Exploring a minibinder against a bacterial CRM domain-containing protein

The target is a bacterial CRM domain-containing protein.

Target sequence: MKTETKKLSPKQRKKLRGMAHHYDPVVMIGKHGLSESVTQALSDALLSHELIKVKFQNFKDQKKEIALKVETTTKSHLVGLVGNIAIFYKQNPDPKKRKIDY

Starting binder, the first baseline: GLEMVELPANLSLDEVVARIEELVEQGRNIYAARWYDKKGRPRPVYYLPDSESFVFPPPGYEDRYPKNAKYYRRVQ

In silico complex, binder last:
Amino acid sequence: MKTETKKLSPKQRKKLRGMAHHYDPVVMIGKHGLSESVTQALSDALLSHELIKVKFQNFKDQKKEIALKVETTTKSHLVGLVGNIAIFYKQNPDPKKRKIDY
Amino acid sequence: GLEMVELPANLSLDEVVARIEELVEQGRNIYAARWYDKKGRPRPVYYLPDSESFVFPPPGYEDRYPKNAKYYRRVQ
């Protein structure tokens, strides 16, 4: 799907961040970072919800690096990273299951 | 064997994490817990020991996580 590789505009990113503002995190990534099991959990969450919030636990310097790796491994968009919170978006490939209008 | 534990009501997400971390440090082999959100709904949380990470499925999606056999093998 071409939407998986298309960059989102700043306006689209802002809208997605606003939608996710009150979400609870679906994944809290621990001190050992990204793993196969965490990657699978993130992929499943994106497929189910398209727009998810993730919390980093006890990180100092590696949050941006990990968030960018999530983006590439799940083929999603990192739309926000503030403090210990990252927000990711991936449009569901099935149009009937799409829930997010950005 | 792997355990699923019951946690008390009225815990925040951070308190749920801290409680599970406590049990893991005590040597318990935990893969999941049942906790209660602020509305009193029973919810699962899954622990991923390879990264010390936690998965909190949203309401209505509890059966989506971690149903994959790969998850269960990695949390053993």

Every structure here, and the effect of every sequence change, is inferred by computer prediction rather than measured.

Q: What does F54->V + F56->Y + Y71->H do, across the binder's fourth strand, the following loop and the second helix?

A: The design underperforms badly in silico. Positions 54 and 56 keep their backbone hydrogen bonds to target M28 and V26, but Y56 no longer rests against M28. H71 loses the tyrosine's packing on target S37, Q40 and A41 and its hydrogen bond to D44. Backbone pairing alone is apparently not enough.

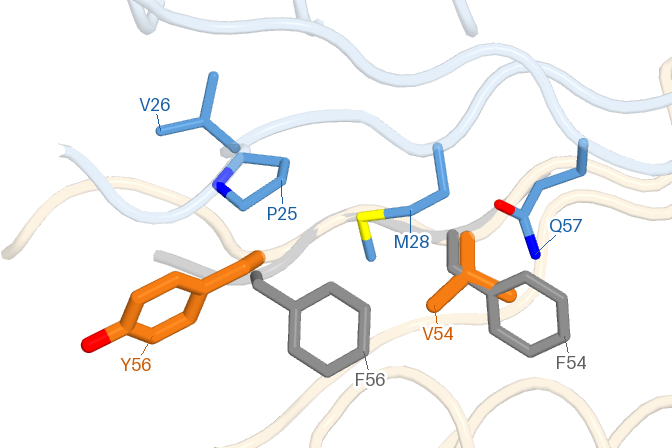
F54->V and F56->Y beside target V26, M28 and Q57, with old side chains gray, new ones orange and target residues blue. These views use one predicted model apiece and draw its polar contacts as dashes; the discussion ignores those that don't recur across predictions.

Q: What about R64->L, in a binder loop?

A: This is predicted to be neutral. Arginine and leucine both merely graze target S48, so the positive charge seems dispensable.

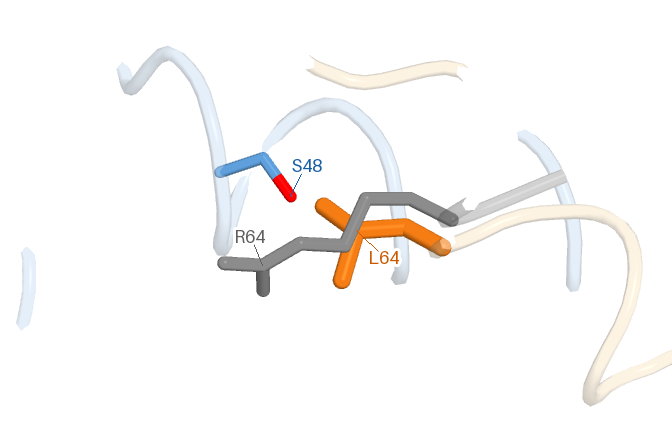
R64->L beside target S48.

Q: How does L13->R + D50->Q + F56->L fare, in the first helix and two loops?

A: It is predicted to be strongly deleterious, with no reliable placement on the target. In the baseline, binder L13 and F56 both lie against target M28, while D50 hydrogen-bonds to target S35 and S37. A charge beside that greasy methionine may be costly, though any of the changes could be responsible.

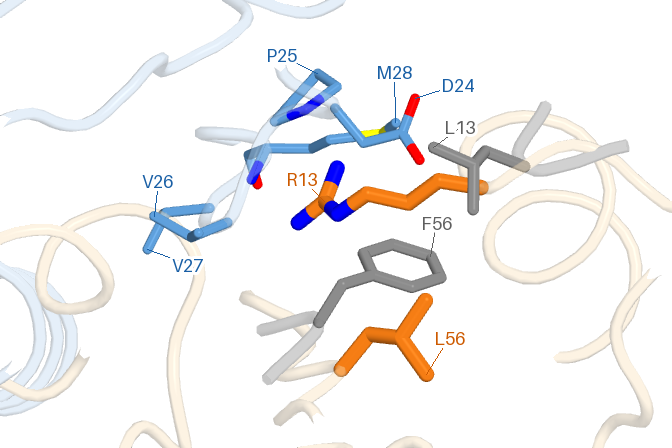
L13->R and F56->L, overlaid on the baseline pose, near target D24, V26 and M28.

Q: And D14->E + D50->E + V55->M, in the first helix, a loop and the fourth strand?

A: Binding is predicted to be weaker. E14 keeps the salt bridge to target K55, and M55 settles against target V26, V27 and A41. However, E50 loses the hydrogen bonds to target S35 and S37, suggesting that the shorter aspartate better fits those hydroxyls.

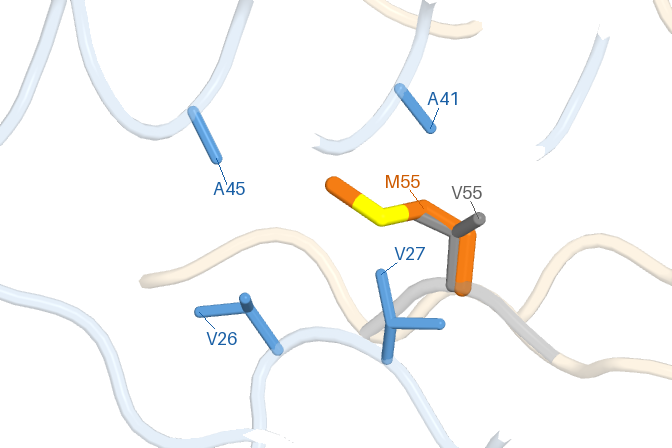
V55->M among target V26, V27, A41 and A45.

Q: What follows from S53->N + F54->V + Y71->G, in the fourth strand and second helix?

A: The design falls far short in silico, and its position is uncertain. Baseline S53 nestles against target I29 and hydrogen-bonds to the G30 backbone, where asparagine may fit poorly. Glycine also removes the Y71 ring from the target's helix, so the cause is ambiguous.

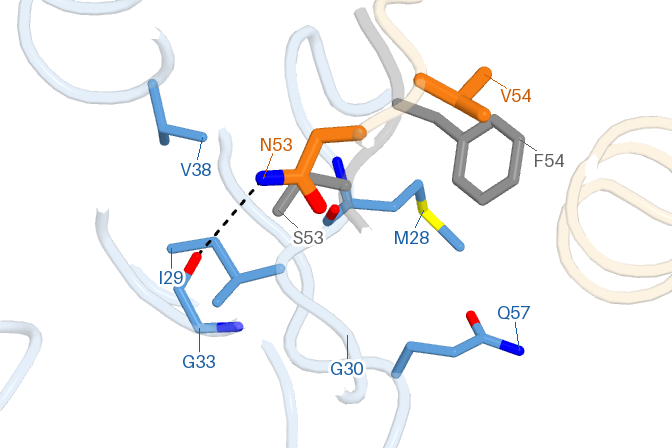
S53->N and F54->V near target M28, I29 and G30.

Q: What happens with N10->S + P57->A + R74->F, in two loops and the second helix?

A: The prediction is for much weaker binding. None of these positions steadily touches the target, before or after. Elsewhere, binder L13 slips from target D24 and M28 to P25, and binder Y61 loses its hydrogen bond to target K99. The effect may be indirect, perhaps through the loop that proline stiffens.

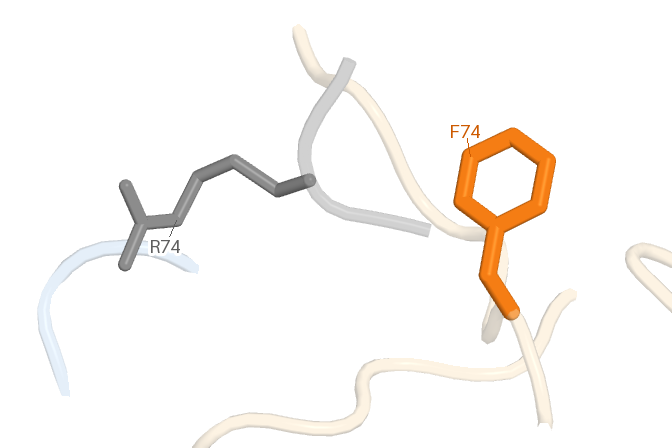
R74->F, with the old binder overlaid on the new pose and no target residue near enough to draw.

Q: How does S53->Y + F56->L + R64->E compare, in the fourth strand and following loop?

A: It underperforms heavily in silico, without a dependable binding arrangement. Tyrosine may be too bulky for the serine's place by target I29 and G30. Leucine also replaces the ring lying on target V26 and M28, whereas R64 only brushed target S48.

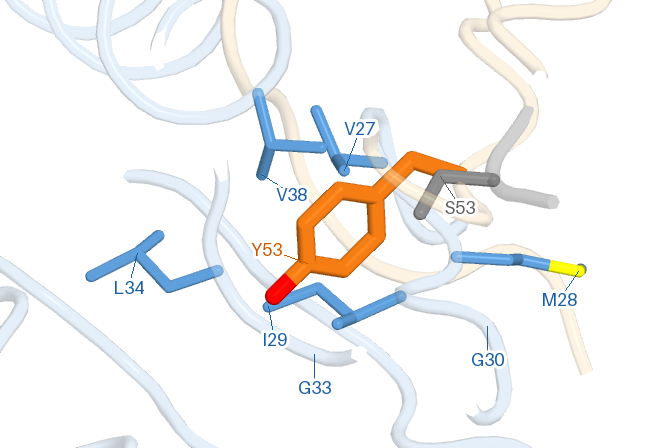
S53->Y, overlaid on the baseline pose, near target I29, G30 and V38.

Q: What does E52->D + R64->E + K67->S do, in the fourth strand, a loop and the second helix?

A: It outperforms the baseline in silico and takes its place. D52 preserves the salt bridge to target K31 and the hydrogen bond to H32, while E64 only skims target D44 and S48. S67 hydrogen-bonds to target D44, which the lysine never steadily reached. That bond is a plausible contributor, although it is not tested alone.

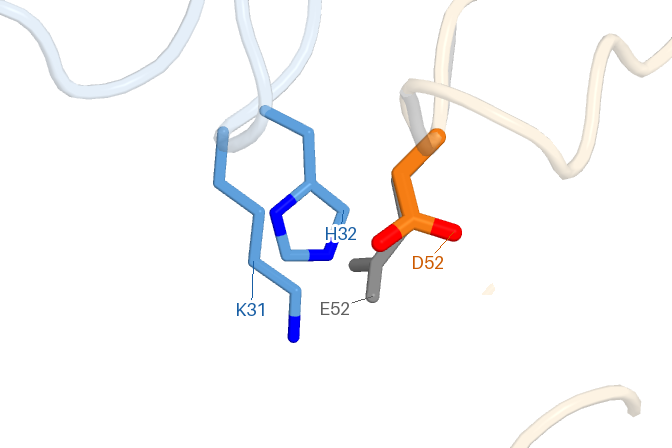
E52->D beside target K31 and H32.

Q: What comes of D52->E + S53->M + E64->D, in the fourth strand and a loop?

A: The set is predicted to be highly deleterious, leaving the binder's placement unresolved. Earlier designs dock with E52, and position 64 is peripheral. Suspicion therefore falls on methionine, which cannot copy the serine's hydrogen bond to target G30.

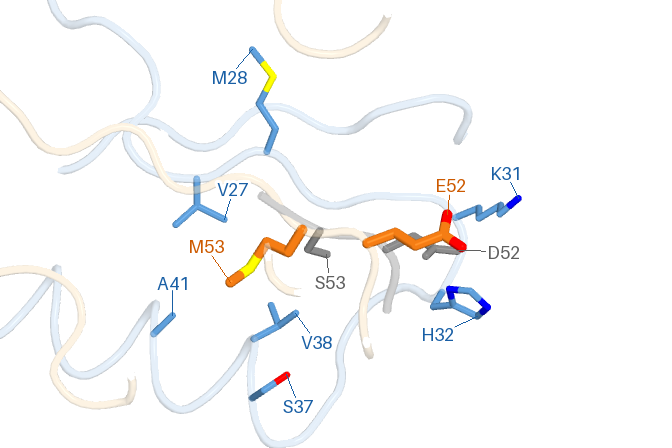
S53->M and D52->E near target M28, K31, H32 and V38.

Q: What about L13->F, in the first helix?

A: The predicted effect is neutral, and the baseline stays. Phenylalanine covers target D24 and M28 as leucine does, so either hydrophobic shape appears acceptable. Binder D52 loses its salt bridge to target K31 with no evident net cost.

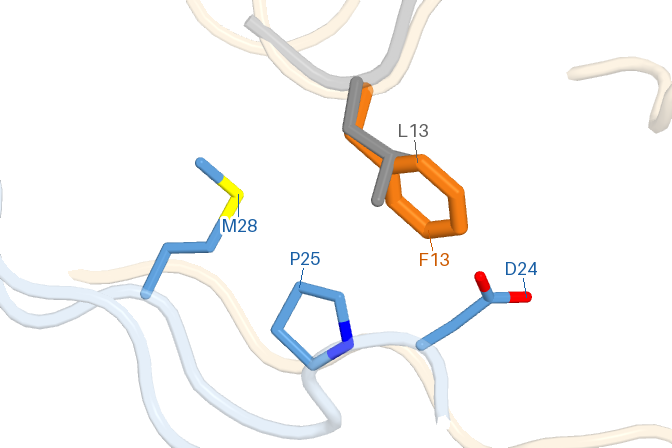
L13->F beside target D24, P25 and M28.

Q: How does L48->N + V55->N + F56->Q fare, in the third and fourth strands and the next loop?

A: Far weaker binding is predicted, and no trustworthy complex emerges. Baseline L48 lies on target S37 and V38, V55 sits near target V27 and A41, and F56 covers target M28. Polar amides probably suit these largely nonpolar surfaces poorly.

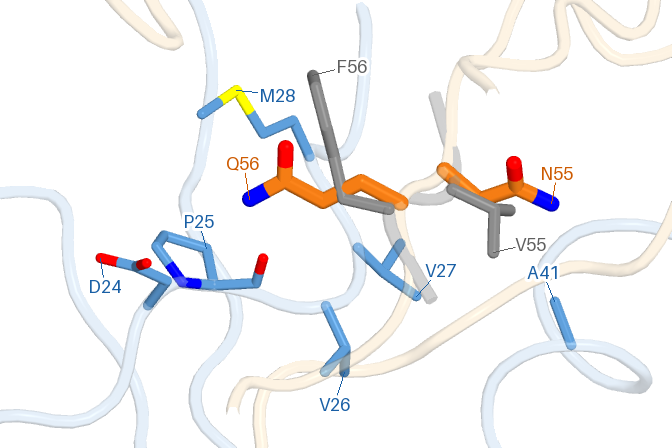
F56->Q and V55->N, overlaid on the baseline pose, near target V26, V27, M28 and A41.

Q: And D52->E + P57->A + S67->K, in the fourth strand, a loop and the second helix?

A: This underperforms in silico. E52 keeps the salt bridge to target K31 but drops the hydrogen bond to H32, and K67 gives up the bond to target D44. That fits a useful role for S67, though A57, still out of contact, could also contribute.

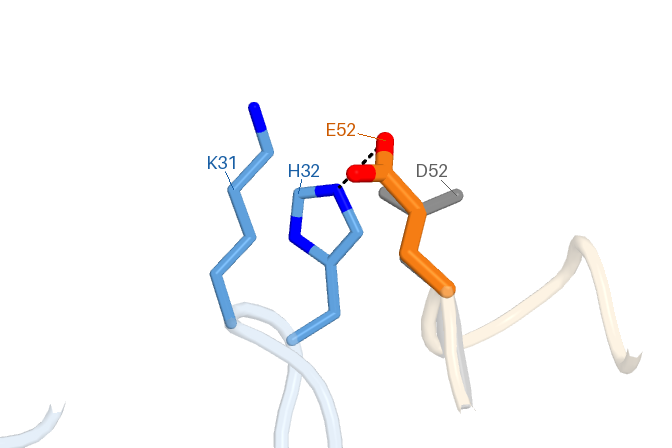
D52->E beside target K31 and H32.

Q: What does N68->L do, in the second helix?

A: It is predicted to bind more tightly and becomes the baseline. The asparagine had no steady contact, and leucine only grazes target D44. Nearby, binder V55 now presses on target V27 and A41, and binder E64 hydrogen-bonds to target S48, although some other contacts fade. Leucine favors helices and may help seat this one.

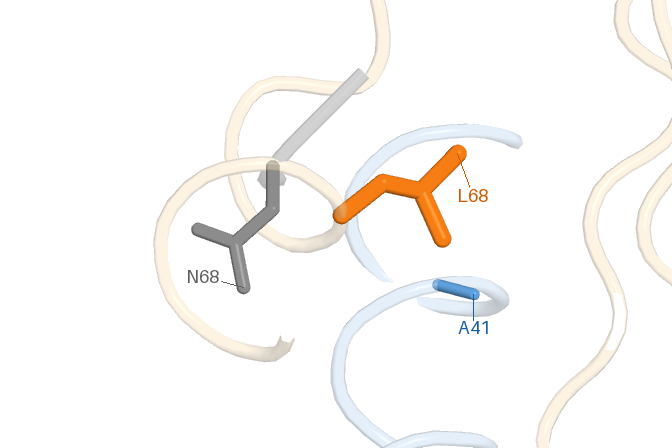
N68->L near target A41.

Q: What follows from P49->L + S53->E + R74->S, in a loop, the fourth strand and the second helix?

A: The design underperforms by a wide margin in silico. E53 keeps the hydrogen bond to target G30 and reaches S35 and V38, but binder D50 loses its bonds to target S35 and S37. Positions 49 and 74 lose only glancing contacts. The glutamate may displace D50, or losing proline may loosen its loop.

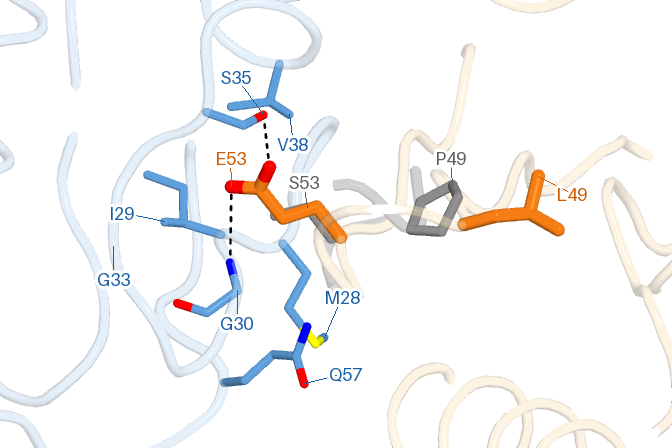
S53->E and P49->L near target I29, G30, S35 and V38.

Q: How does L48->Q + F56->L + Y61->E compare, in the third strand and a loop?

A: It is predicted to be severely deleterious. L56 and E61 retain their predecessors' contacts, while Q48 trades packing on target S37 and V38 for a hydrogen bond to S37. Binder S51 also loses its backbone bond to target H32. Lost hydrophobic cover may explain the decline.

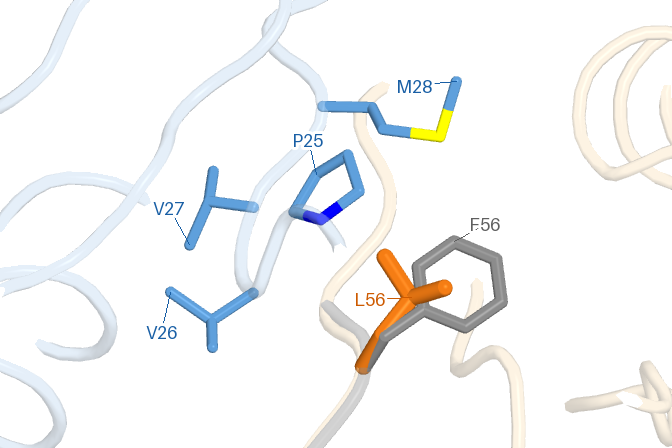
F56->L beside target V26, V27 and M28.

Q: What happens with D14->S + V17->L + F54->W, in the first helix and fourth strand?

A: Predicted binding is much weaker. S14 forfeits the salt bridge to target K55. L17 gains contact with target M28 as binder L13 loses it, and W54 keeps the backbone bond there. The missing charge pair and crowding around M28 are both possible causes.

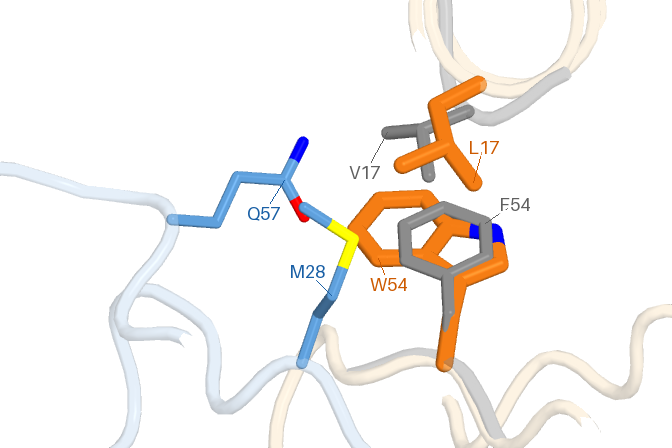
F54->W and V17->L beside target M28 and Q57.

Q: And F54->I + Y65->K + Y71->L, in the fourth strand, a loop and the second helix?

A: This strongly underperforms in silico. I54 keeps the backbone bond to target M28, but K65 loses the tyrosine's contact with target A45 and hydrogen bond to H49. L71 no longer reaches target S37. The target's helix seems to prefer the broad tyrosine rings.

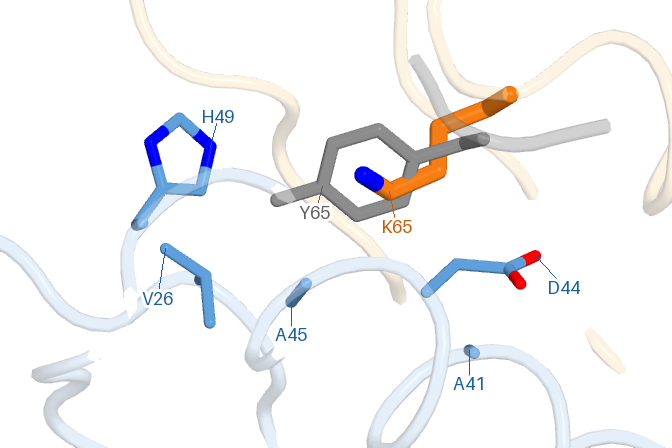
Y65->K near target D44, A45 and H49.

Q: What does P44->L + D52->A + Y72->I do, in the third and fourth strands and the second helix?

A: The combination is predicted to be beneficial and becomes the baseline. Binder positions 44 and 72 have no steady target contact before or after. D52 rested on target K31, whereas A52 only brushes G30, K31 and H32. These contacts do not explain the gain, but an acid at 52 appears unnecessary.

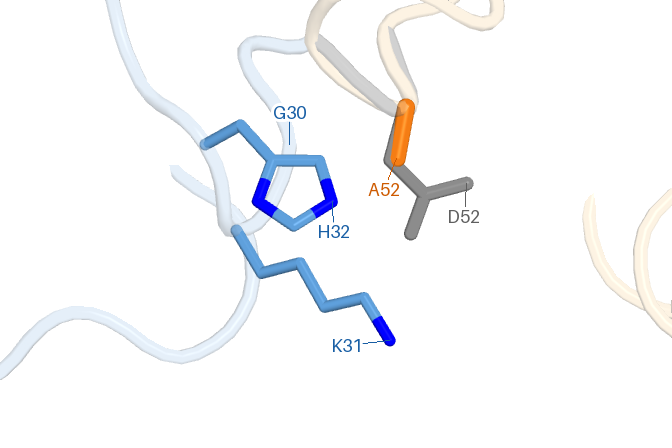
D52->A beside target G30, K31 and H32.

This last design is the best overall. It carries P44->L + E52->A + R64->E + K67->S + N68->L + Y72->I and far outperforms the starting binder in silico, with a confidently predicted interface.

Final binder: GLEMVELPANLSLDEVVARIEELVEQGRNIYAARWYDKKGRPRLVYYLPDSASFVFPPPGYEDEYPSLAKYIRRVQ

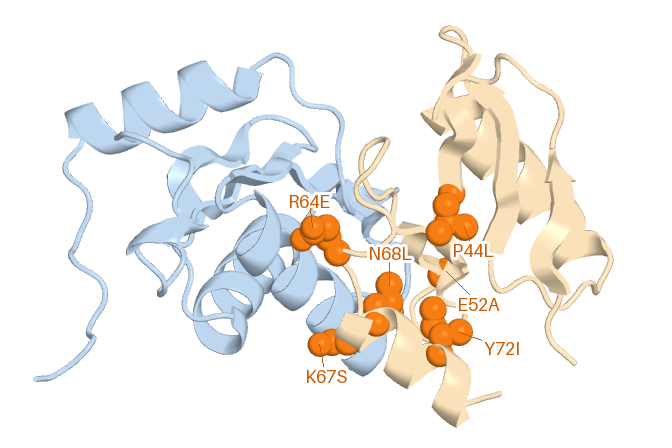
The final complex, with the target pale blue, the binder pale orange and side chains that differ from the start as orange spheres.

The predictions favor a binder whose backbone pairs with target V26, M28, K31 and H32 through binder positions 56, 54 and 51. Around that pairing, they favor a small serine at 53, phenylalanines at 54 and 56, and hydrophobic residues at 13 and 48 to cover target M28 and V38. Binder D14 supplies an acid for target K55, and D50 a short one for target S35 and S37.

Along the target's helix, the favored set is binder Y65 by target A45 and H49, S67 bonding to D44, and Y71 by S37. Binder L68, the only change predicted to help on its own, ends up against target S37, Q40 and A41. Positions 52 and 64 appear more tolerant.

The predictions discourage larger residues at 53, polar replacements for the hydrophobic contacts, and removal of the interface tyrosines or P57. Most of these preferences come from combined changes, so the role of each residue remains an inference.